# Shaping a helical minibinder against a sigma factor

The target was a sigma-70 family RNA polymerase sigma factor, or possibly one domain of it. Proteins of this family direct bacterial RNA polymerase to promoters.

Target sequence: MAHEQPVDAAGFDAAVHAESGRLFAVAYSILRDVQEAEDAVQDTMEQAWHSWGALRDPSKRGAWLRQICVRRAIRSRRRLLPRLWLAESGTVQGQPASDPDPDLDRGYRRLTPQQRAVVTLHYEYGYTLDECASLIGCQPGTARSHLARALASLRKELNYG

The site was mostly helical, bringing together an early segment of the target chain, a middle stretch and the helix near its C-terminus. Facing it was an 81-residue minibinder with three helices.

Starting binder: MLLIFILFRQQKLFIKILLALAKDDDDIKEKLEELYKKAKKLKDEFEEKFDKGDDDDGELEKILKELKKIFEEAKKIFKKK

In silico complex, binder last:
């Protein structure tokens, strides 16, 4: 069936304007790469456009966009994770050598993408660990392990400083 | 501008993590909760100015600097054991 009119394009454009910065922040928290985070947001908006007319509750569009963005960021990176993780261990990827950093941000960057996602979703967005597992596509016990390992790693980073 | 959003969210999240890690010390928790409230107030102020289209980069940058100070104070409180 051909789509004859761009109905509600103004509503979609307004939602994009309202949400894009927040979607980028979530994607970057998971991916730790500006270009990949921009790509994830762009993919989210493309998927949302194709499903825009199917959304039944306009008040839930922001949360819906956030779910798409989280899944794009996590699932796309799963296949590339070992390479990115190795790059963060100080090999060549253009990360500059810098002062020793006791900063929590440095410790956060050393987490895996799944660990970063669970920490962000649980503490910033208030999802339960069962909800985090559903969003990430893992078992609830795995999500609990991600959080426990993330907190242990972050505690260790703070004790070195 | 996008990096400012990330920094804001990460620093607020940082204080929540410190609260989770300090759960056995009520004095540290109380001080960190005060800093979290300050950070939340700064976030609300930032978002209000940003939503109004207030493009005074100096004003928004001042708010970011205050948030960084709160972050450093929270780190010091946590490490004072």
């Amino acid at each position: 069936m051909a789509h004859e009119q761009p109905v509600d394009a103004a509503g979609f454009d307004a939602a994009v304007h309202a949400e894009s910065g927040r979607l980028f922040a979530v994607a970057y928290s998971i991916l730790r790469d500006v270009q990949e985070a921009e790509d994830a947001v762009q993919d989210t908006m493309e998927q949302a456009w194709h499903s825009w007319g199917a959304l039944r509750d306009p008040s839930k569009r922001g949360a819906w966009l956030r779910q798409i963005c989280v899944r794009r960021a996590i699932r796309s990176r799963r296949r590339l994770l070992p390479r990115l993780w190795l790059a963060e261990s100080g090999t060549v990827q253009g990360q500059p050598a810098s002062d020793p950093d006791p900063d929590l941000d440095r410790g956060y960057r050393r987490l895996t993408p799944q660990q970063r996602a669970v920490v962000t979703l649980h503490y910033e967005y208030g999802y339960t660990l069962d909800e985090c597992a559903s969003l990430i596509g893992c078992q609830p016990g795995t999500a609990r392990s991600h959080l426990a390992r993330a907190l242990a790693s972050l505690r260790k980073e703070l004790n070195y400083g | 501008m996008l990096l400012i959003f990330i920094l804001f969210r990460q620093q607020k999240l940082f204080i929540k993590i410190l609260l989770a890690l300090a759960k056995d010390d009520d004095d540290i928790k109380e001080k960190l909760e005060e800093l979290y409230k300050k950070a939340k107030k700064l976030k609300d102020e930032f978002e209000e100015k940003f939503d109004k289209g207030d493009d005074d980069d100096g004003e928004l940058e001042k708010i970011l600097k205050e948030l960084k100070k709160i972050f450093e104070e929270a780190k010091k409180i946590f490490k004072k054991k």

All the structures and outcomes here were predicted by computer, and none was tested experimentally. In each round, a script changed the binder and compared the result with the parent sequence, meaning the best design up to that point.

## The binder's third helix

We begin with lysine 75 to glutamate. The lysine only grazed the target's Asp103 and Leu158. The modelled interface improved, and Glu75 entered the parent sequence.

The glutamate lay against the target's Pro102 and Leu158 and hydrogen-bonded to the backbone of Asp103 and Leu104. A carboxylate can accept hydrogen bonds from the exposed amides at the start of a helix, which probably outweighed repulsion from Asp103.

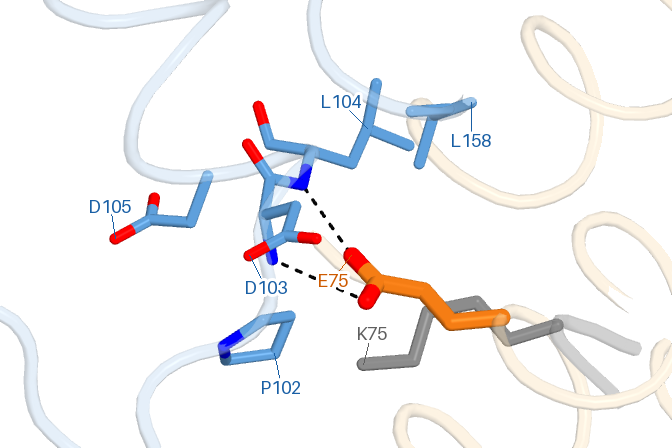
Lysine 75 to glutamate by the target's Pro102, Asp103, Leu104 and Leu158, with the old side chain gray, the new one orange and target residues blue. Dashes in these pictures mark polar contacts in a single prediction; a bond that most other predictions lack is treated as absent in the text.

Round two changed glutamate 75 to serine, at the position holding those backbone bonds. Here the modelled interface deteriorated. Serine touched and hydrogen-bonded to the target's Asp101 instead, and the binder's Lys79 came off the target's Leu158. Serine was probably too short to reach the same backbone.

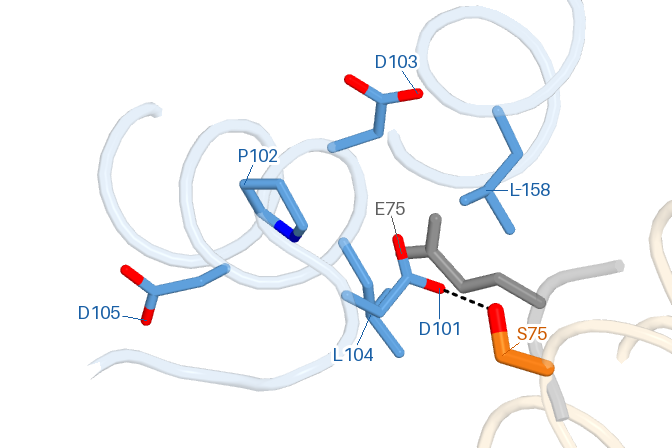
Glutamate 75 to serine, with the target's Asp101, Asp103, Leu104 and Leu158.

One turn along came lysine 79 to aspartate. The lysine formed a salt bridge with the target's Asp103 and rested on Leu158. This, too, made the modelled interface deteriorate. Aspartate found no lasting partner, and the binder's Glu75 lost Leu158. A short, negative side chain could presumably replace neither the lysine's charge nor its reach.

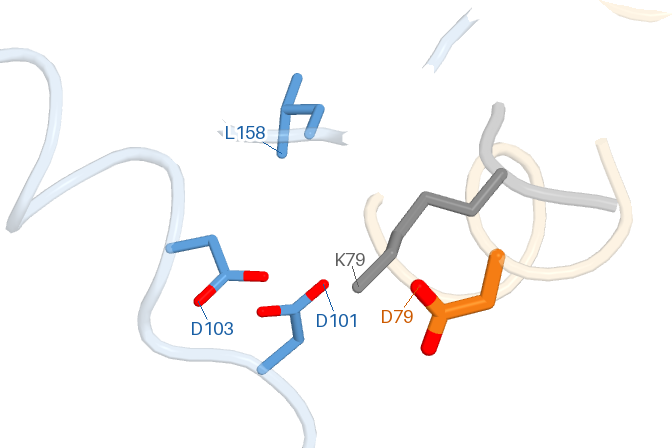
Lysine 79 to aspartate near the target's Asp103 and Leu158.

Round four took phenylalanine 71 to leucine, replacing a ring that just brushed the target's Pro102. The modelled interface was essentially unchanged, and the parent sequence stayed. Leucine made no consistent contact, while the binder's Lys81 came near the similarly charged target Arg155. The ring had apparently been contributing little.

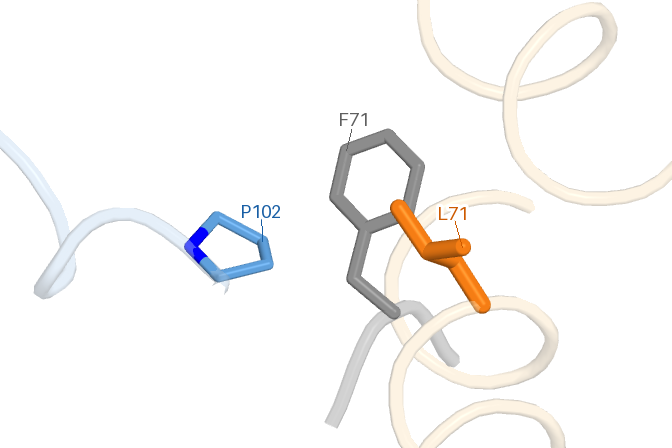
Phenylalanine 71 to leucine beside the target's Pro102.

## Along the binder's first helix

Next was glutamine 10 to glutamate. The glutamine lay against the target's Arg32 and hydrogen-bonded to both it and Asp105. The modelled interface deteriorated. Glutamate made a salt bridge with Arg32 but sat close to the negative Asp105, and the binder's Lys79 lost the target's Leu158. Between opposite charges, a neutral amide that both donates and accepts hydrogen bonds was likely the better fit.

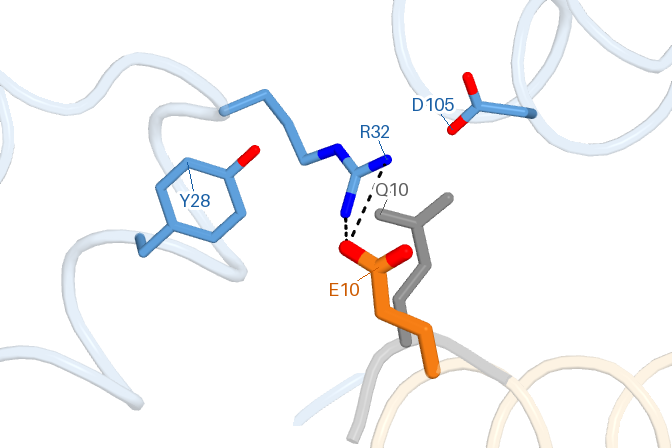
Glutamine 10 to glutamate, with the target's Arg32 and Asp105.

Round six combined lysine 12 to glutamate with isoleucine 17 to methionine. The lysine hardly reached the target's Glu124, while the isoleucine nestled against Tyr108, Val119 and Leu154. The modelled interface deteriorated sharply, and the binder could no longer be placed reliably. Repulsion from Glu124 or disturbed hydrophobic packing could have been responsible, but the pair could not be separated.

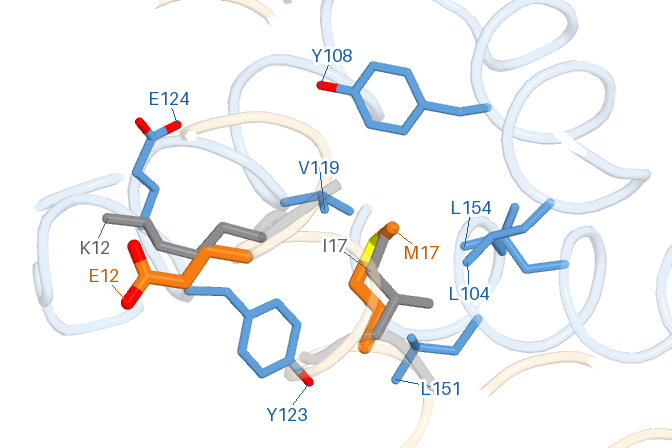
Isoleucine 17 to methionine and lysine 12 to glutamate, with the target's Tyr108, Val119, Glu124 and Leu154.

Then came phenylalanine 14 to isoleucine, where the ring covered the target's Leu104, Asp105 and Tyr108. A large deterioration of the modelled interface followed, leaving no trustworthy arrangement of the complex. Both residues are hydrophobic, so shape probably mattered: a branched side chain cannot offer a broad, flat face.

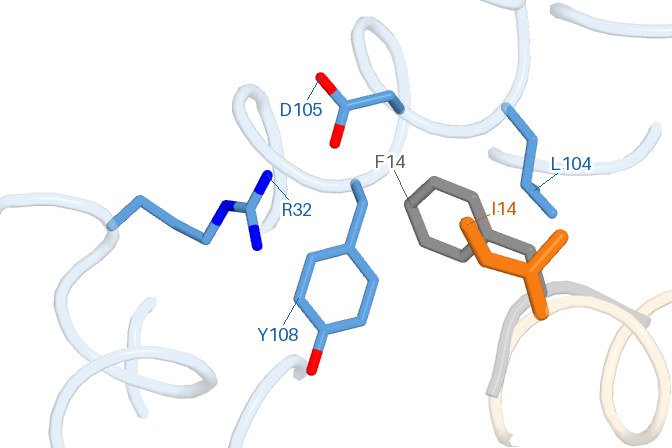
Phenylalanine 14 to isoleucine by the target's Leu104, Asp105 and Tyr108.

Round eight paired arginine 9 to tyrosine with leucine 21 to glutamine. The arginine had a salt bridge with the target's Glu124. The leucine sat against Leu151, Leu154 and Arg155, with a backbone hydrogen bond to that last residue. Together, the changes made the modelled interface deteriorate severely, and the binder's position became uncertain. Losing the charge pair, putting an amide among leucines, or both might explain it.

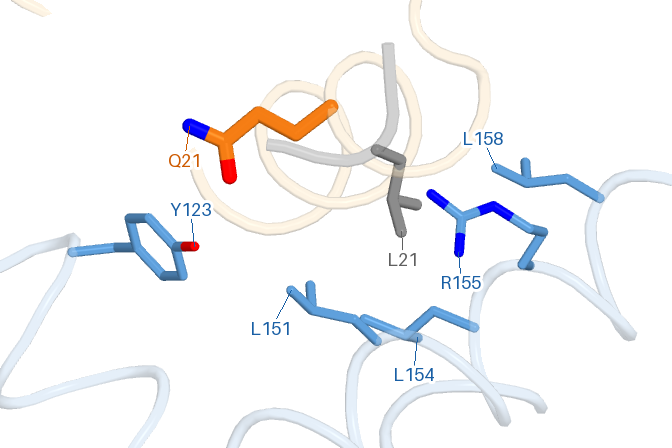
Leucine 21 to glutamine, with the target's Leu151, Leu154 and Arg155.

## Around the target's Leu104 and Leu158

Round nine changed glutamate 75 to alanine. The glutamate had been bonding to the backbone of the target's Asp103 and Leu104 and touching Pro102 and Leu158. The modelled interface deteriorated. Alanine touched only the target's Asp101; the binder's Phe71 picked up the target's Pro100, and its Lys79 lost Leu158. Taken with lysine and serine, this suggested that the position needed both length and a hydrogen-bond acceptor.

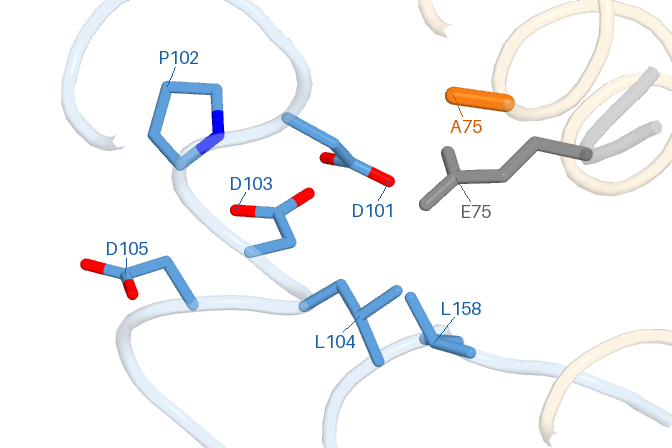
Glutamate 75 to alanine, with the target's Asp101, Pro102, Asp103, Leu104 and Leu158.

Isoleucine 6 to tryptophan then arrived with phenylalanine 78 to isoleucine. The original isoleucine met the target's Phe24 and Tyr28, and the phenylalanine met Leu158. The pair left the modelled interface worse. The binder's Trp6 kept only Tyr28, while its Ile78 touched the target's Leu158 and Tyr160. Tryptophan may have been too bulky, or the ring at 78 may have been missed.

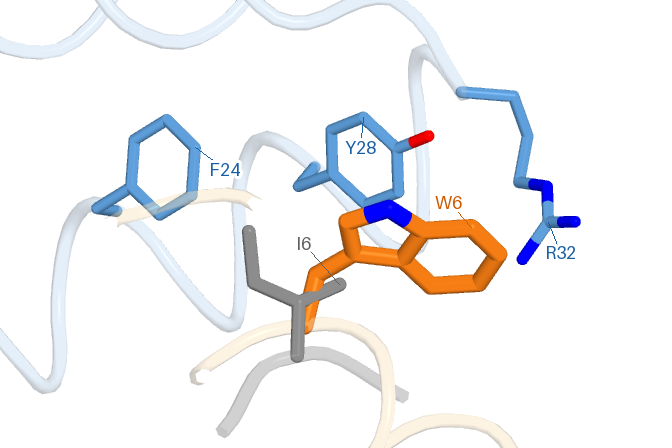
Isoleucine 6 to tryptophan beside the target's Phe24 and Tyr28.

Round eleven tried leucine 18 to methionine, on a side chain that leaned against the target's Leu104. Again the modelled interface deteriorated. Methionine kept that contact, although the binder's Lys79 lost the target's Leu158. The local contacts did not explain the result.

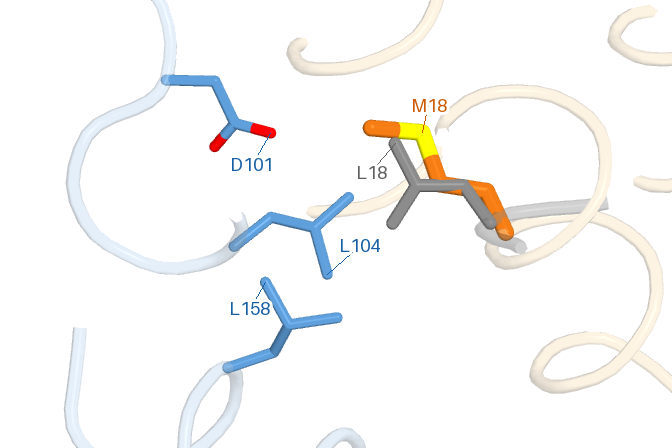
Leucine 18 to methionine near the target's Leu104 and Leu158.

Next came phenylalanine 78 to tyrosine, adding a hydroxyl to the ring on the target's Leu158. The modelled interface improved, and Tyr78 joined Glu75 in the parent sequence. Tyrosine held on to Leu158 and hydrogen-bonded to the target's Arg155, though the binder's Leu13 lost the target's Thr120. The gain plausibly came from adding a polar partner while preserving the ring.

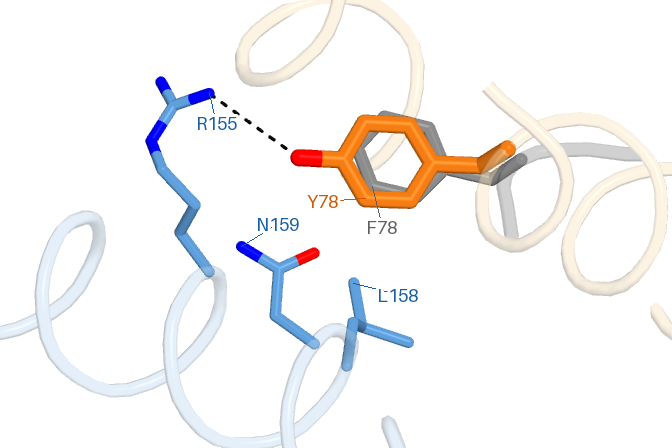
Phenylalanine 78 to tyrosine, with the target's Arg155 and Leu158.

## The middle of the site and its rim

Round thirteen changed leucine 13 to valine. The leucine lay against the target's Tyr108 and Tyr123. The modelled interface deteriorated markedly. Valine left both rings and touched the target's Glu124 instead. It was probably too short to span them, and it also favors helices less than leucine does.

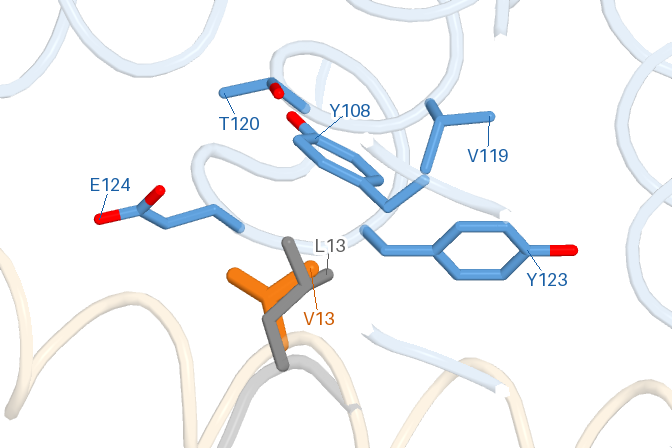
Leucine 13 to valine among the target's Tyr108, Tyr123 and Glu124.

At the rim, tyrosine 78 to asparagine replaced the side chain linking the target's Arg155 and Leu158. The result was a steep deterioration in the modelled interface. Asparagine merely skimmed the target's Tyr160, while the binder's Leu2 and Lys79 lost the target's Gly21 and Leu158, respectively. Polarity without the ring's reach and surface was apparently insufficient.

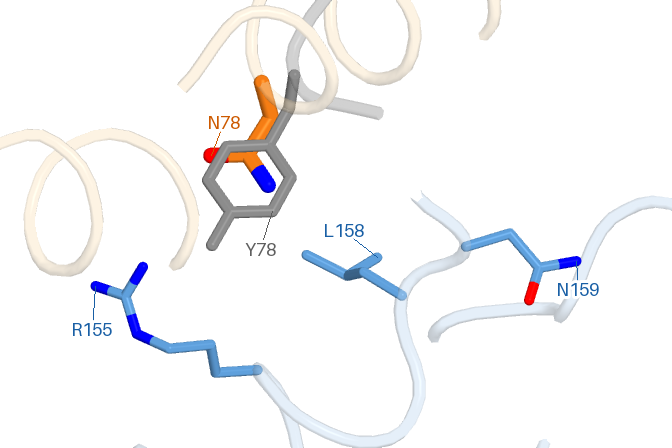
Tyrosine 78 to asparagine, with the target's Arg155 and Leu158.

Round fifteen took leucine 18 to glutamate, again opposite the target's Leu104. The modelled interface deteriorated drastically, with no dependable placement of the binder. Burying a charge there was likely costly. Since methionine had also fallen short, leucine's shape seemed to matter along with its hydrophobicity.

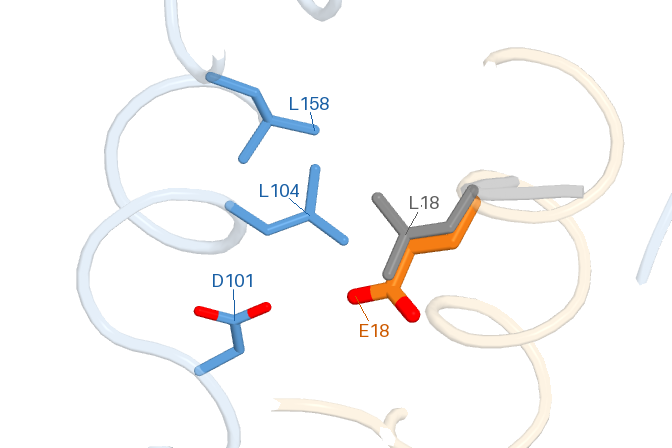
Leucine 18 to glutamate near the target's Asp101, Leu104 and Leu158.

## The target's aromatic patches

Round sixteen changed phenylalanine 14 to histidine, at the ring covering the target's Leu104, Asp105 and Tyr108. The modelled interface deteriorated. Histidine retained Leu104 and Asp105 but lost Tyr108, suggesting that its smaller, more polar ring was only a partial substitute.

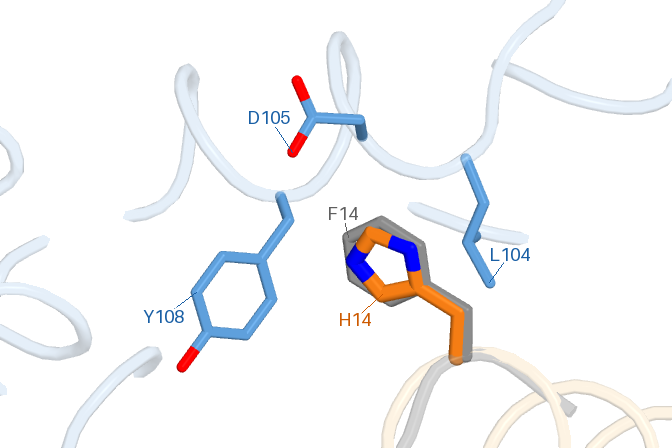
Phenylalanine 14 to histidine by the target's Leu104, Asp105 and Tyr108.

Phenylalanine 14 to isoleucine then came up again, now in a parent sequence carrying Tyr78, with the phenylalanine on the same target residues. As before, the modelled interface deteriorated greatly, and no clear docking emerged. The gain at the rim evidently could not offset losing this ring.

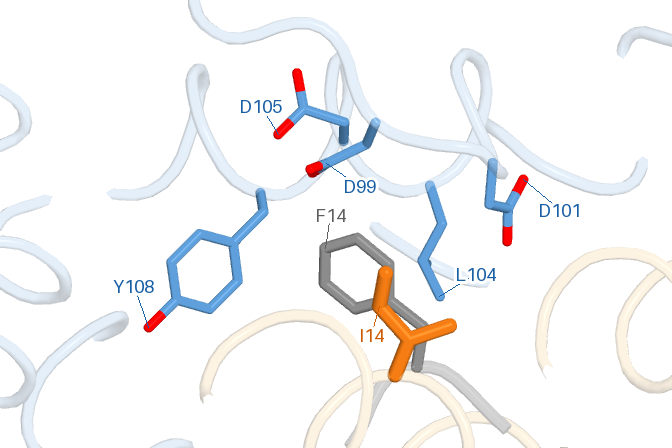
Phenylalanine 14 to isoleucine, with the target's Asp101, Leu104, Asp105 and Tyr108.

Round eighteen joined isoleucine 6 to alanine with phenylalanine 14 to tyrosine. The isoleucine touched the target's Phe24, Ala25 and Tyr28, and the phenylalanine still covered Leu104, Asp105 and Tyr108. The modelled interface improved greatly, and both changes were kept.

Each new residue preserved those contacts, and the binder's Tyr14 added hydrogen bonds to the target's Arg32 and Asp105. The binder's Leu3, Phe5 and Gln10 gained the target's Tyr28, Gly21 and Ser29, respectively, while Leu2 left Gly21 and Gln10 gave up its hydrogen bond to Arg32. Alanine may have let the helix settle closer, and the hydroxyl may have anchored the ring. Neither change was tried alone, so the credit belonged to the pair.

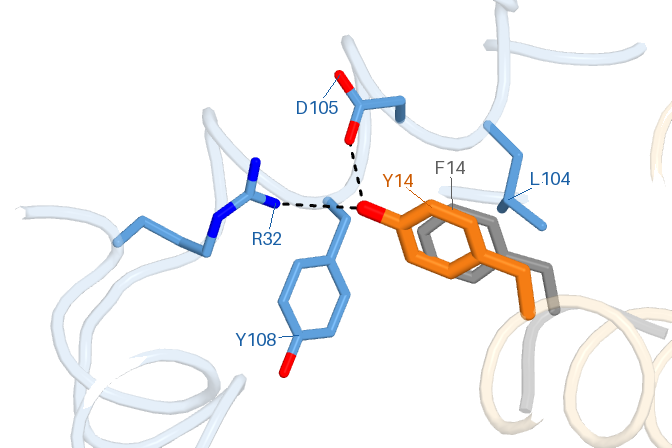
Phenylalanine 14 to tyrosine, with the target's Arg32, Leu104, Asp105 and Tyr108.

## The whole interface

That design was the best overall, carrying Ala6, Tyr14, Glu75 and Tyr78. Its interface was predicted with confidence and was much improved over the start.

Final binder: MLLIFALFRQQKLYIKILLALAKDDDDIKEKLEELYKKAKKLKDEFEEKFDKGDDDDGELEKILKELKKIFEEAEKIYKKK

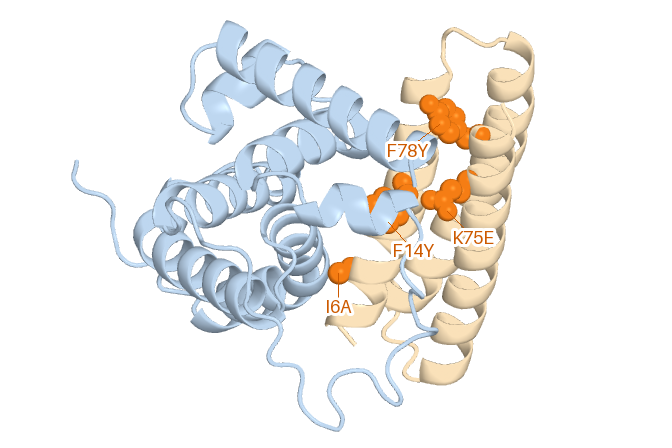
The final complex, with the target pale blue, the binder pale orange and side chains that differ from the start shown as orange spheres.

So what did this target want? The predictions favored a hydrophobic face on the binder's first helix: Leu13 against the target's Tyr108 and Tyr123, Leu18 against Leu104, and a large aromatic ring at 14. Tyrosine there did best, in company with a small alanine at 6. The binder's Ile17 and Leu21 extended that face toward the target's Leu154, and its Arg9 paired with the target's Glu124, though these were only changed in pairs.

On the binder's third helix, the predictions favored glutamate at 75 to meet the target's backbone, lysine at 79 for the target's Asp103, and tyrosine at 78 on Leu158, although its hydrogen bond to Arg155 was absent from the final model.

They weighed against shortening the binder's side chains at 13, 75 or 78, against shrinking or removing the ring at 14, against methionine at 18, and against negative charge at 10, 18 or 79.